# Designing a minibinder against a type III secretion system chaperone

The target is a type III secretion system chaperone from Pleionea sp. CnH1-48.

Target sequence: MDLFEHFKSISLEFAERTKLSAFDFREREGFALSFEHIDINVGVRTERNELLAIAFINKFSDIDAEATYRKLLERNFLISDDISGAFGVTPGENIVTFSSKIELETAKAEDLYKLISLSCKTAFSWFKENTDEEVVEAVNIEADMPFGAMKI

Starting binder: MARVKKAKNYDPALAAMLPEEPADPEEVRRRVERQLRRGFAVLSFLKPEDGSPPEVYLVETIEEARELLQ

Every structure here is computed, and every statement about binding is a prediction rather than a measurement.

## Mutant 1

Problem: In the binder's second helix, R31 forms a salt bridge with target D39, and Q35 hydrogen-bonds to target D39 and N41. Loop residue A41 makes backbone hydrogen bonds with target G30 and A32. What follows from R to I at position 31, Q to F at 35 and A to F at 41?

Solution: The mutant is predicted to bind far more weakly than the starting design, with no reliable placement on the target. Losing the helix's polar contacts may be responsible, though the substitutions cannot be judged separately.

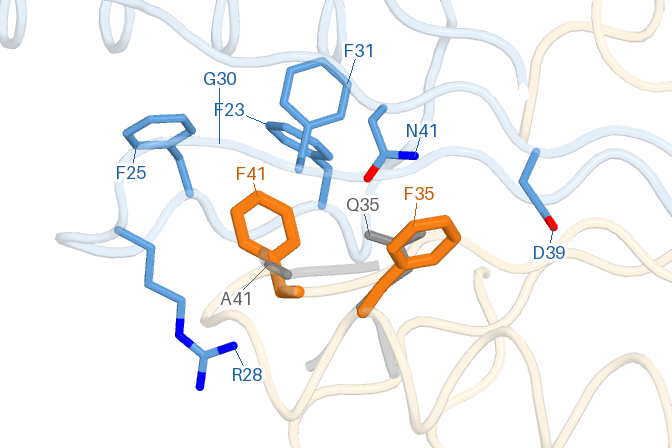
A to F at 41 and Q to F at 35 near target F31, D39 and N41, with old side chains gray, new ones orange and target residues blue. The close-ups each come from a single predicted structure, whose polar contacts are dashed; the text goes by what most predictions agree on, which may be fewer bonds.

## Mutant 2

Problem: L43, in the binder's first strand, rests against target L20, F23 and L33. Helical A13 and L36 only graze target Y113 and R28, respectively. How do A to W at position 13, L to S at 36 and L to K at 43 fare?

Solution: They are expected to hurt greatly, and no dependable complex emerges. A charged lysine in a hydrophobic patch is one plausible cause.

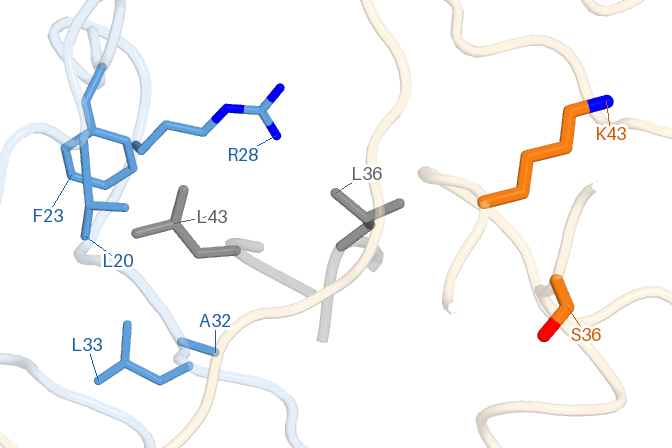
L to K at 43 and L to S at 36, overlaid on the earlier pose near target F23, R28 and L33.

## Mutant 3

Problem: On the same binder strand, F45 lies against target L33 and F35 and pairs its backbone with target S34. What does F to N at position 45 do?

Solution: Predicted binding is much weaker, and the binder's placement becomes uncertain. Small, polar asparagine probably cannot cover the hydrophobic surface that the ring buries.

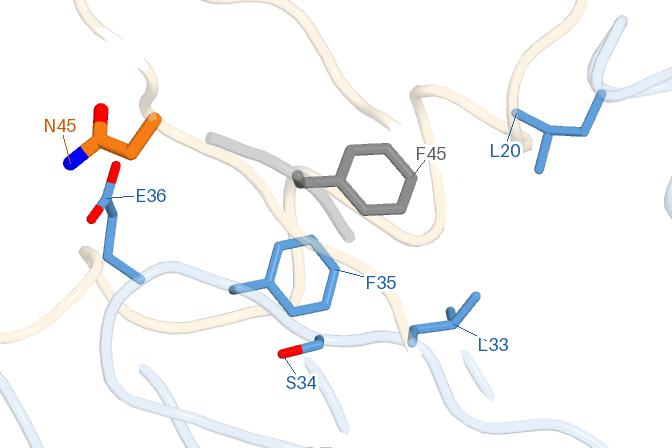
F to N at 45, overlaid on the earlier pose near target L33 and F35.

## Mutant 4

Problem: L36, in the binder's second helix, only brushes target R28. What is the effect of L to P at position 36?

Solution: It is expected to hurt badly, leaving no convincing pose. With so little contact to lose, the likely cause is internal: proline lacks the backbone NH that helical hydrogen bonding needs.

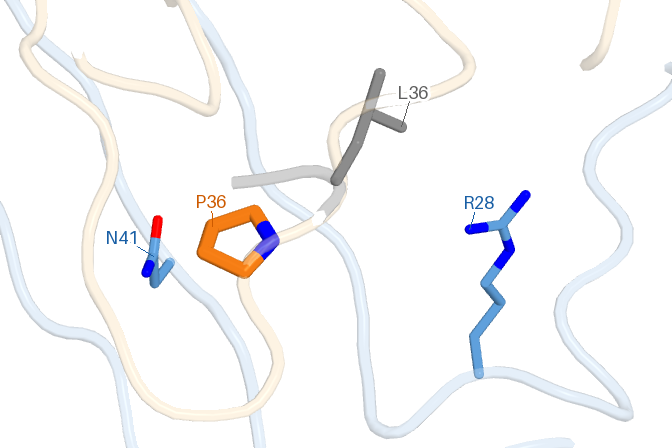
L to P at 36, overlaid on the earlier pose near target R28 and N41.

## Mutant 5

Problem: Binder loop residue K47 hydrogen-bonds through its backbone to target E36. How does K to R at position 47 turn out?

Solution: The mutant is predicted to bind far more weakly and cannot be placed reliably. Arginine preserves both charge and backbone, so the contacts do not explain this.

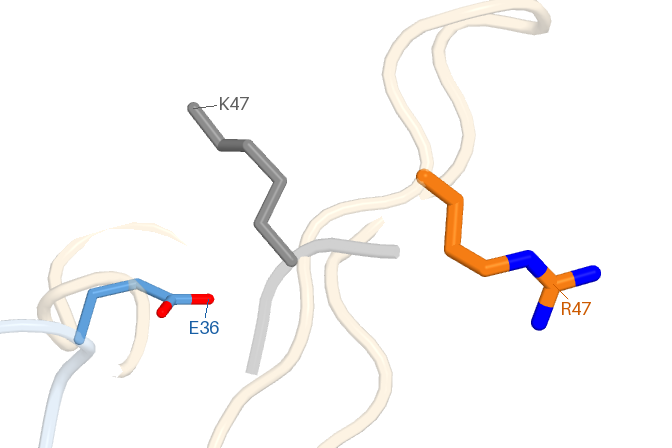
K to R at 47, overlaid on the earlier pose near target E36.

## Mutant 6

Problem: In the binder's loops, N9 touches target K19, and A41 bonds to the backbone of target G30 and A32. Helical Q35 hydrogen-bonds to target D39 and N41. What comes of N to D at position 9, Q to N at 35 and A to P at 41?

Solution: This mutant is predicted to bind far more tightly, and all three substitutions carry forward in the best design so far. D9 adds a salt bridge to target K19, while the shorter N35 retains glutamine's partners. P41 gives up the bond to target G30 but nestles against target R28 and F31, and may stiffen its loop. Any of these could contribute.

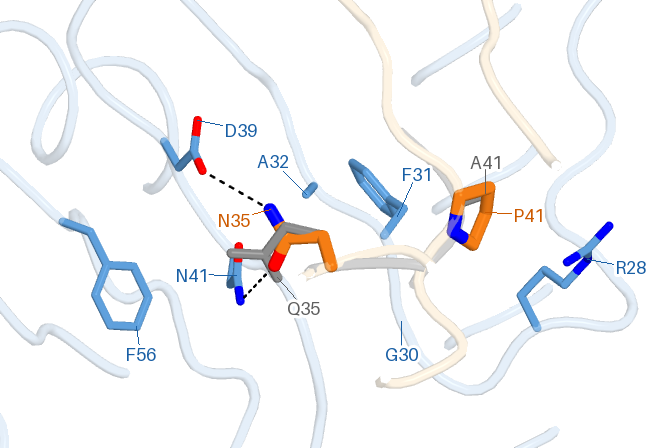
A to P at 41 and Q to N at 35, with target R28, F31, D39 and N41.

## Mutant 7

Problem: Binder loop residue E60 now forms a salt bridge with target R28. What happens with E to D at position 60?

Solution: Predicted binding is about the same, and E60 stays. The shorter aspartate loses the bridge and merely skims target F23, suggesting that this charge pair matters little.

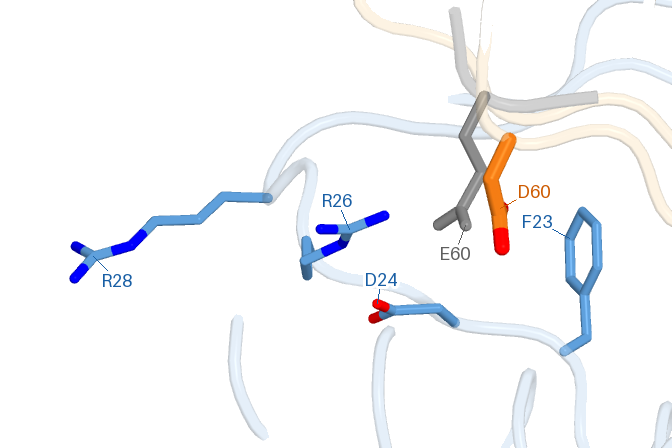
E to D at 60, with target F23 and R28.

## Mutant 8

Problem: Binder loop residue F40 sits against target G30, F31 and N41. P22, in a loop, and L46, in the first strand, lightly touch target E36. What do P to M at position 22, F to H at 40 and L to H at 46 bring?

Solution: They are expected to make little difference and are not kept. H40 preserves the ring's contacts and hydrogen-bonds to target N41, H46 bonds to target E36, and M22 stays peripheral. Losses elsewhere, including binder D9's salt bridge, may offset the gains.

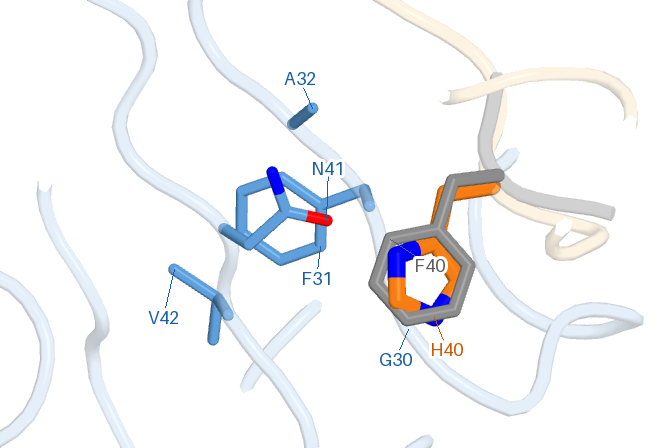
F to H at 40, with target G30, F31 and N41.

## Mutant 9

Problem: Binder loop residue D9 pairs with target K19, first-helix L14 touches target T18 and Y113, and loop residue L18 meets target F35 and E36. What about D to Y at position 9, L to R at 14 and L to K at 18?

Solution: Together they are expected to hurt severely, and no trustworthy pose remains. Replacing two leucines with charged residues probably disrupts hydrophobic packing.

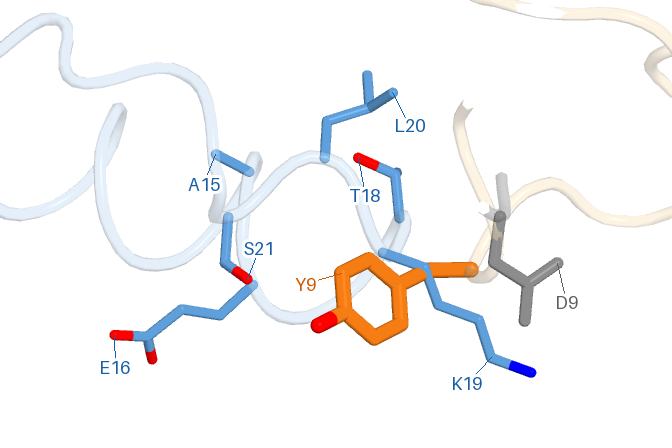
D to Y at 9, overlaid on the earlier pose near target T18 and K19.

## Mutant 10

Problem: M17, in the binder's first helix, lies against S117, C120 and F124 on a target helix. How does M to F at position 17 fare?

Solution: The mutant is predicted to bind more tightly and becomes the best design so far. F17 contacts target C120, K121 and F124. A broad, rigid ring likely covers this largely nonpolar patch better than flexible methionine.

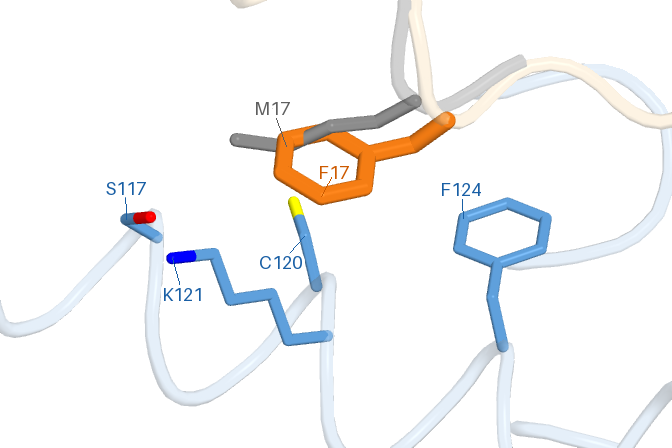
M to F at 17, with target C120, K121 and F124.

## Mutant 11

Problem: In the same binder helix, L14 leans on target T18. What results from L to T at position 14?

Solution: Predicted binding falls sharply. T14 makes no lasting contact with the target, and binder D9 loses its salt bridge. Threonine is probably too short, and its branching near the backbone may also unsettle the helix.

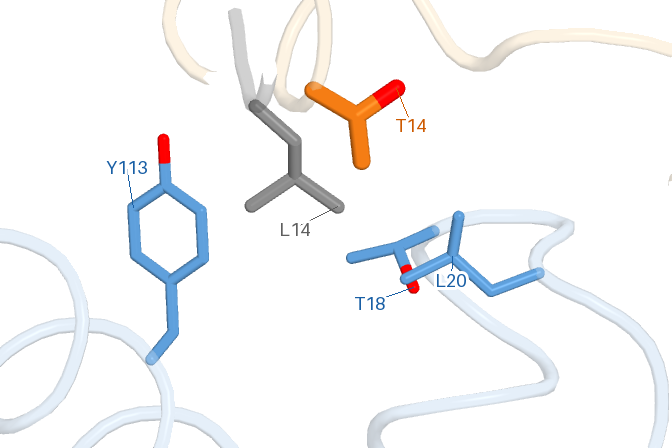
L to T at 14, with target T18, L20 and Y113.

## Mutant 12

Problem: The binder's helical F17 covers target C120, K121 and F124. In its loops, K5 grazes target A22 and F23, and E21's backbone bonds to target H37. What follows K to R at position 5, F to I at 17 and E to Q at 21?

Solution: The combination is expected to hurt greatly. R5 finds no steady partner, Q21 keeps the backbone bond, and I17 reaches only target C120. The missing ring is a likely cause, although it is not tested alone here.

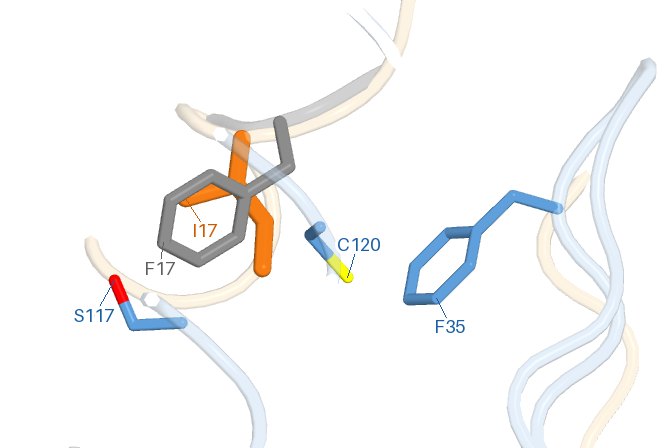
F to I at 17 near target S117 and C120, with the old binder overlaid on the new pose.

## Mutant 13

Problem: Binder loop residue K47 still bonds through its backbone to target E36. What does K to Y at position 47 do?

Solution: This mutant is predicted to bind more weakly. Y47 rests against target F35 and E36, but the backbone bond disappears. Since arginine also fares poorly, this loop may not accommodate larger end groups.

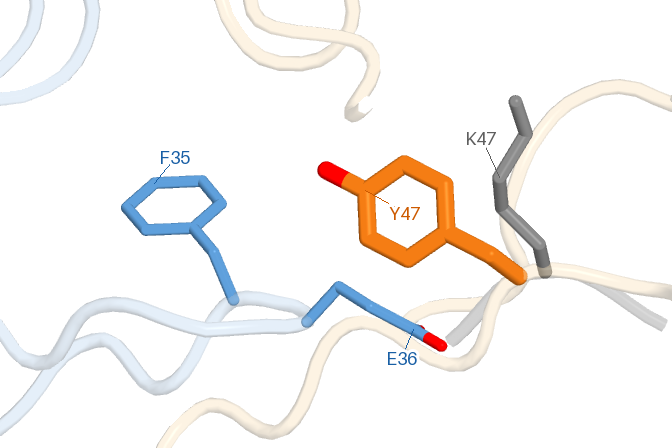
K to Y at 47, with target F35 and E36.

## Mutant 14

Problem: Binder loop residue D9 pairs with target K19, while first-strand S44 and L46 brush target S34 and E36, respectively. How do D to E at position 9, S to Q at 44 and L to I at 46 play out?

Solution: Predicted binding hardly changes, and none is kept. Q44 gains hydrogen bonds to target S34, E9 touches target K19 without a salt bridge, and I46 loses contact. Gains and losses may cancel, or each may be minor.

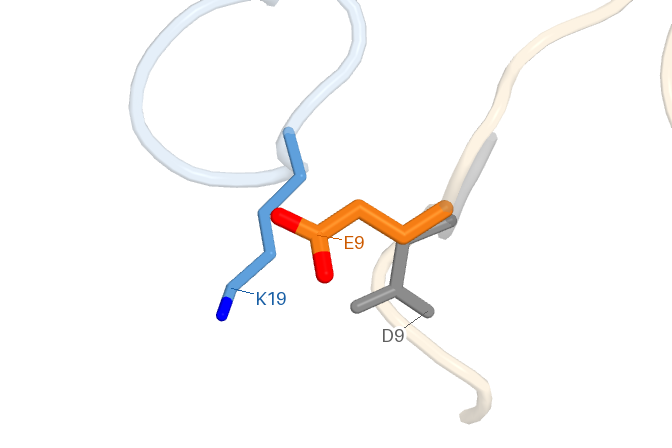
D to E at 9, with target K19.

## Mutant 15

Problem: In the binder's helices, A13 skims target Y113, L14 touches target T18, and R31 bonds to target E36 and D39. What happens with A to G at position 13, L to A at 14 and R to Y at 31?

Solution: Much weaker binding is predicted, with no credible placement. Glycine may loosen the helix, alanine has little reach, and tyrosine cannot form a salt bridge, so each is a possible cause.

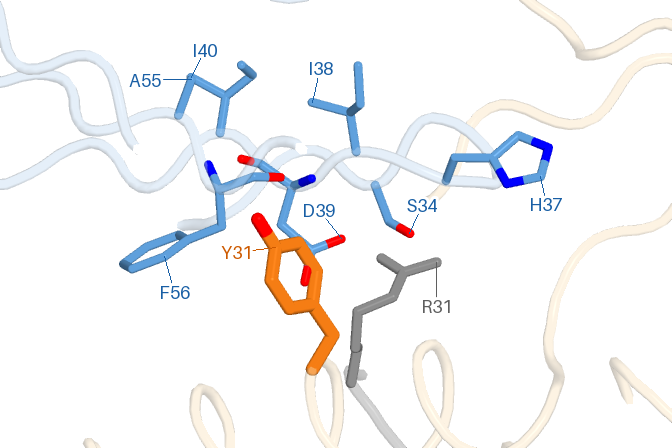
R to Y at 31, overlaid on the earlier pose near target H37 and D39.

## Mutant 16

Problem: In the binder's loops, L18 meets target F35 and E36, and F40 meets target G30, F31 and N41. Second-strand L58 touches target F23. What comes of L to E at position 18, F to R at 40 and L to K at 58?

Solution: They are expected to hurt badly. The binder shifts: R40 forms a salt bridge with target D144, E18 bonds to the backbone of target E36, and K58 still touches target F23. Binder L14 and F17 lose target T18 and C120, respectively, and the new polar contacts apparently cannot compensate.

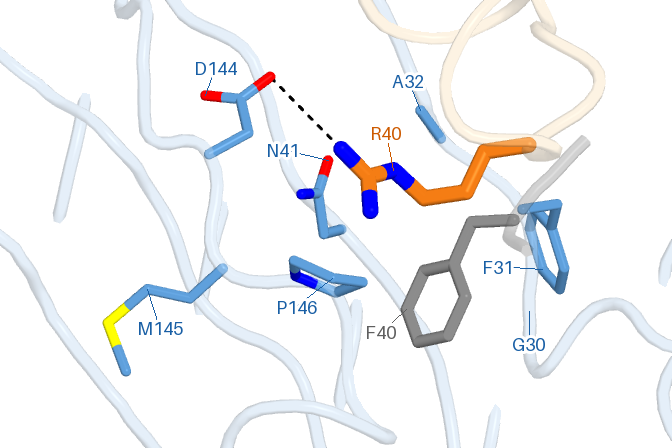
F to R at 40, with target F31, N41 and D144.

## Mutant 17

Problem: In the binder's helices, L14 contacts target T18 and R31 pairs with target D39, while strand residue L58 meets target F23. What is the effect of L to N at position 14, R to E at 31 and L to W at 58?

Solution: The mutant is predicted to bind far more weakly, and its pose is unresolved. Repulsion between E31 and target D39 is plausible, as is lost packing at binder position 14.

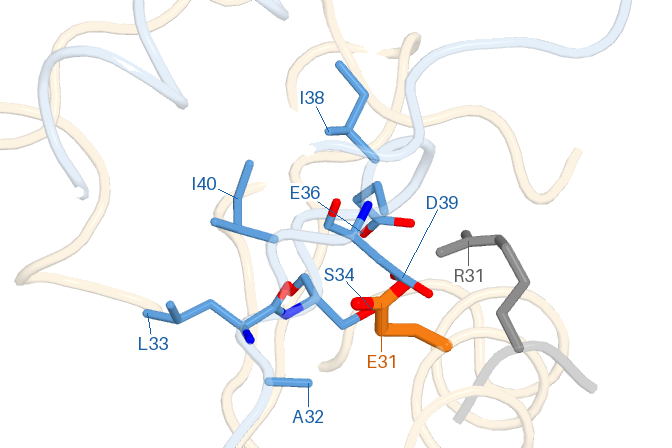
R to E at 31, overlaid on the earlier pose near target E36 and D39.

## Mutant 18

Problem: In the binder's loops, A7 touches target F23, D11 pairs backbones with target T18, and F40 lies against target G30, F31 and N41. How do A to V at position 7, D to N at 11 and F to L at 40 fare?

Solution: They are expected to hurt. V7 contacts target L20 instead, N11 and L40 keep their partners, and binder D9's salt bridge disappears. That bridge is lost harmlessly in other mutants, so the contacts offer no clear explanation.

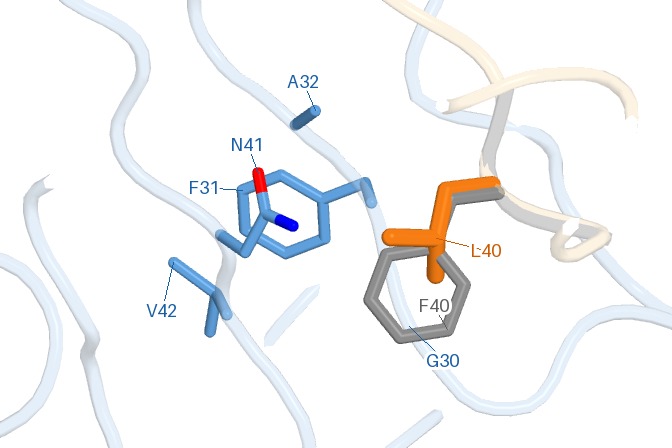
F to L at 40, with target G30, F31 and N41.

## What this target wants from a binder

The best design overall is mutant 10, predicted to bind far more tightly than the start. It carries N to D at position 9, M to F at 17, Q to N at 35 and A to P at 41.

Final binder: MARVKKAKDYDPALAAFLPEEPADPEEVRRRVERNLRRGFPVLSFLKPEDGSPPEVYLVETIEEARELLQ

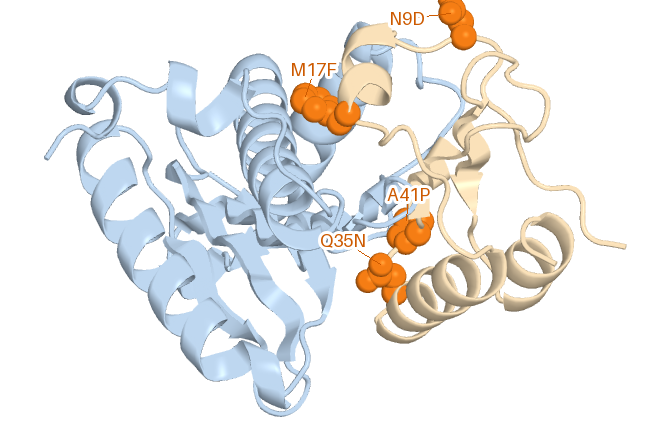
The final complex, with the target pale blue, the binder pale orange and side chains that differ from the start as orange spheres.

The predictions favor a binder strand that pairs with the backbone of target A32 and S34 and lays hydrophobic L43 and F45 over target F23, L33 and F35. In the binder's first helix, they favor leucine at 14 against target T18 and an aromatic ring at 17 against target C120, K121 and F124. Single substitutions support the choices at 14, 17 and 45.

Evidence from combined substitutions favors a positive R31 facing target D39, a ring at binder position 40, and D9, N35 and P41 as a group. The predictions argue against new charges at hydrophobic contacts, proline at helical position 36, and arginine or tyrosine in place of binder K47. Overall, they favor preserving hydrophobic packing and backbone pairing over adding polar contacts at the edges.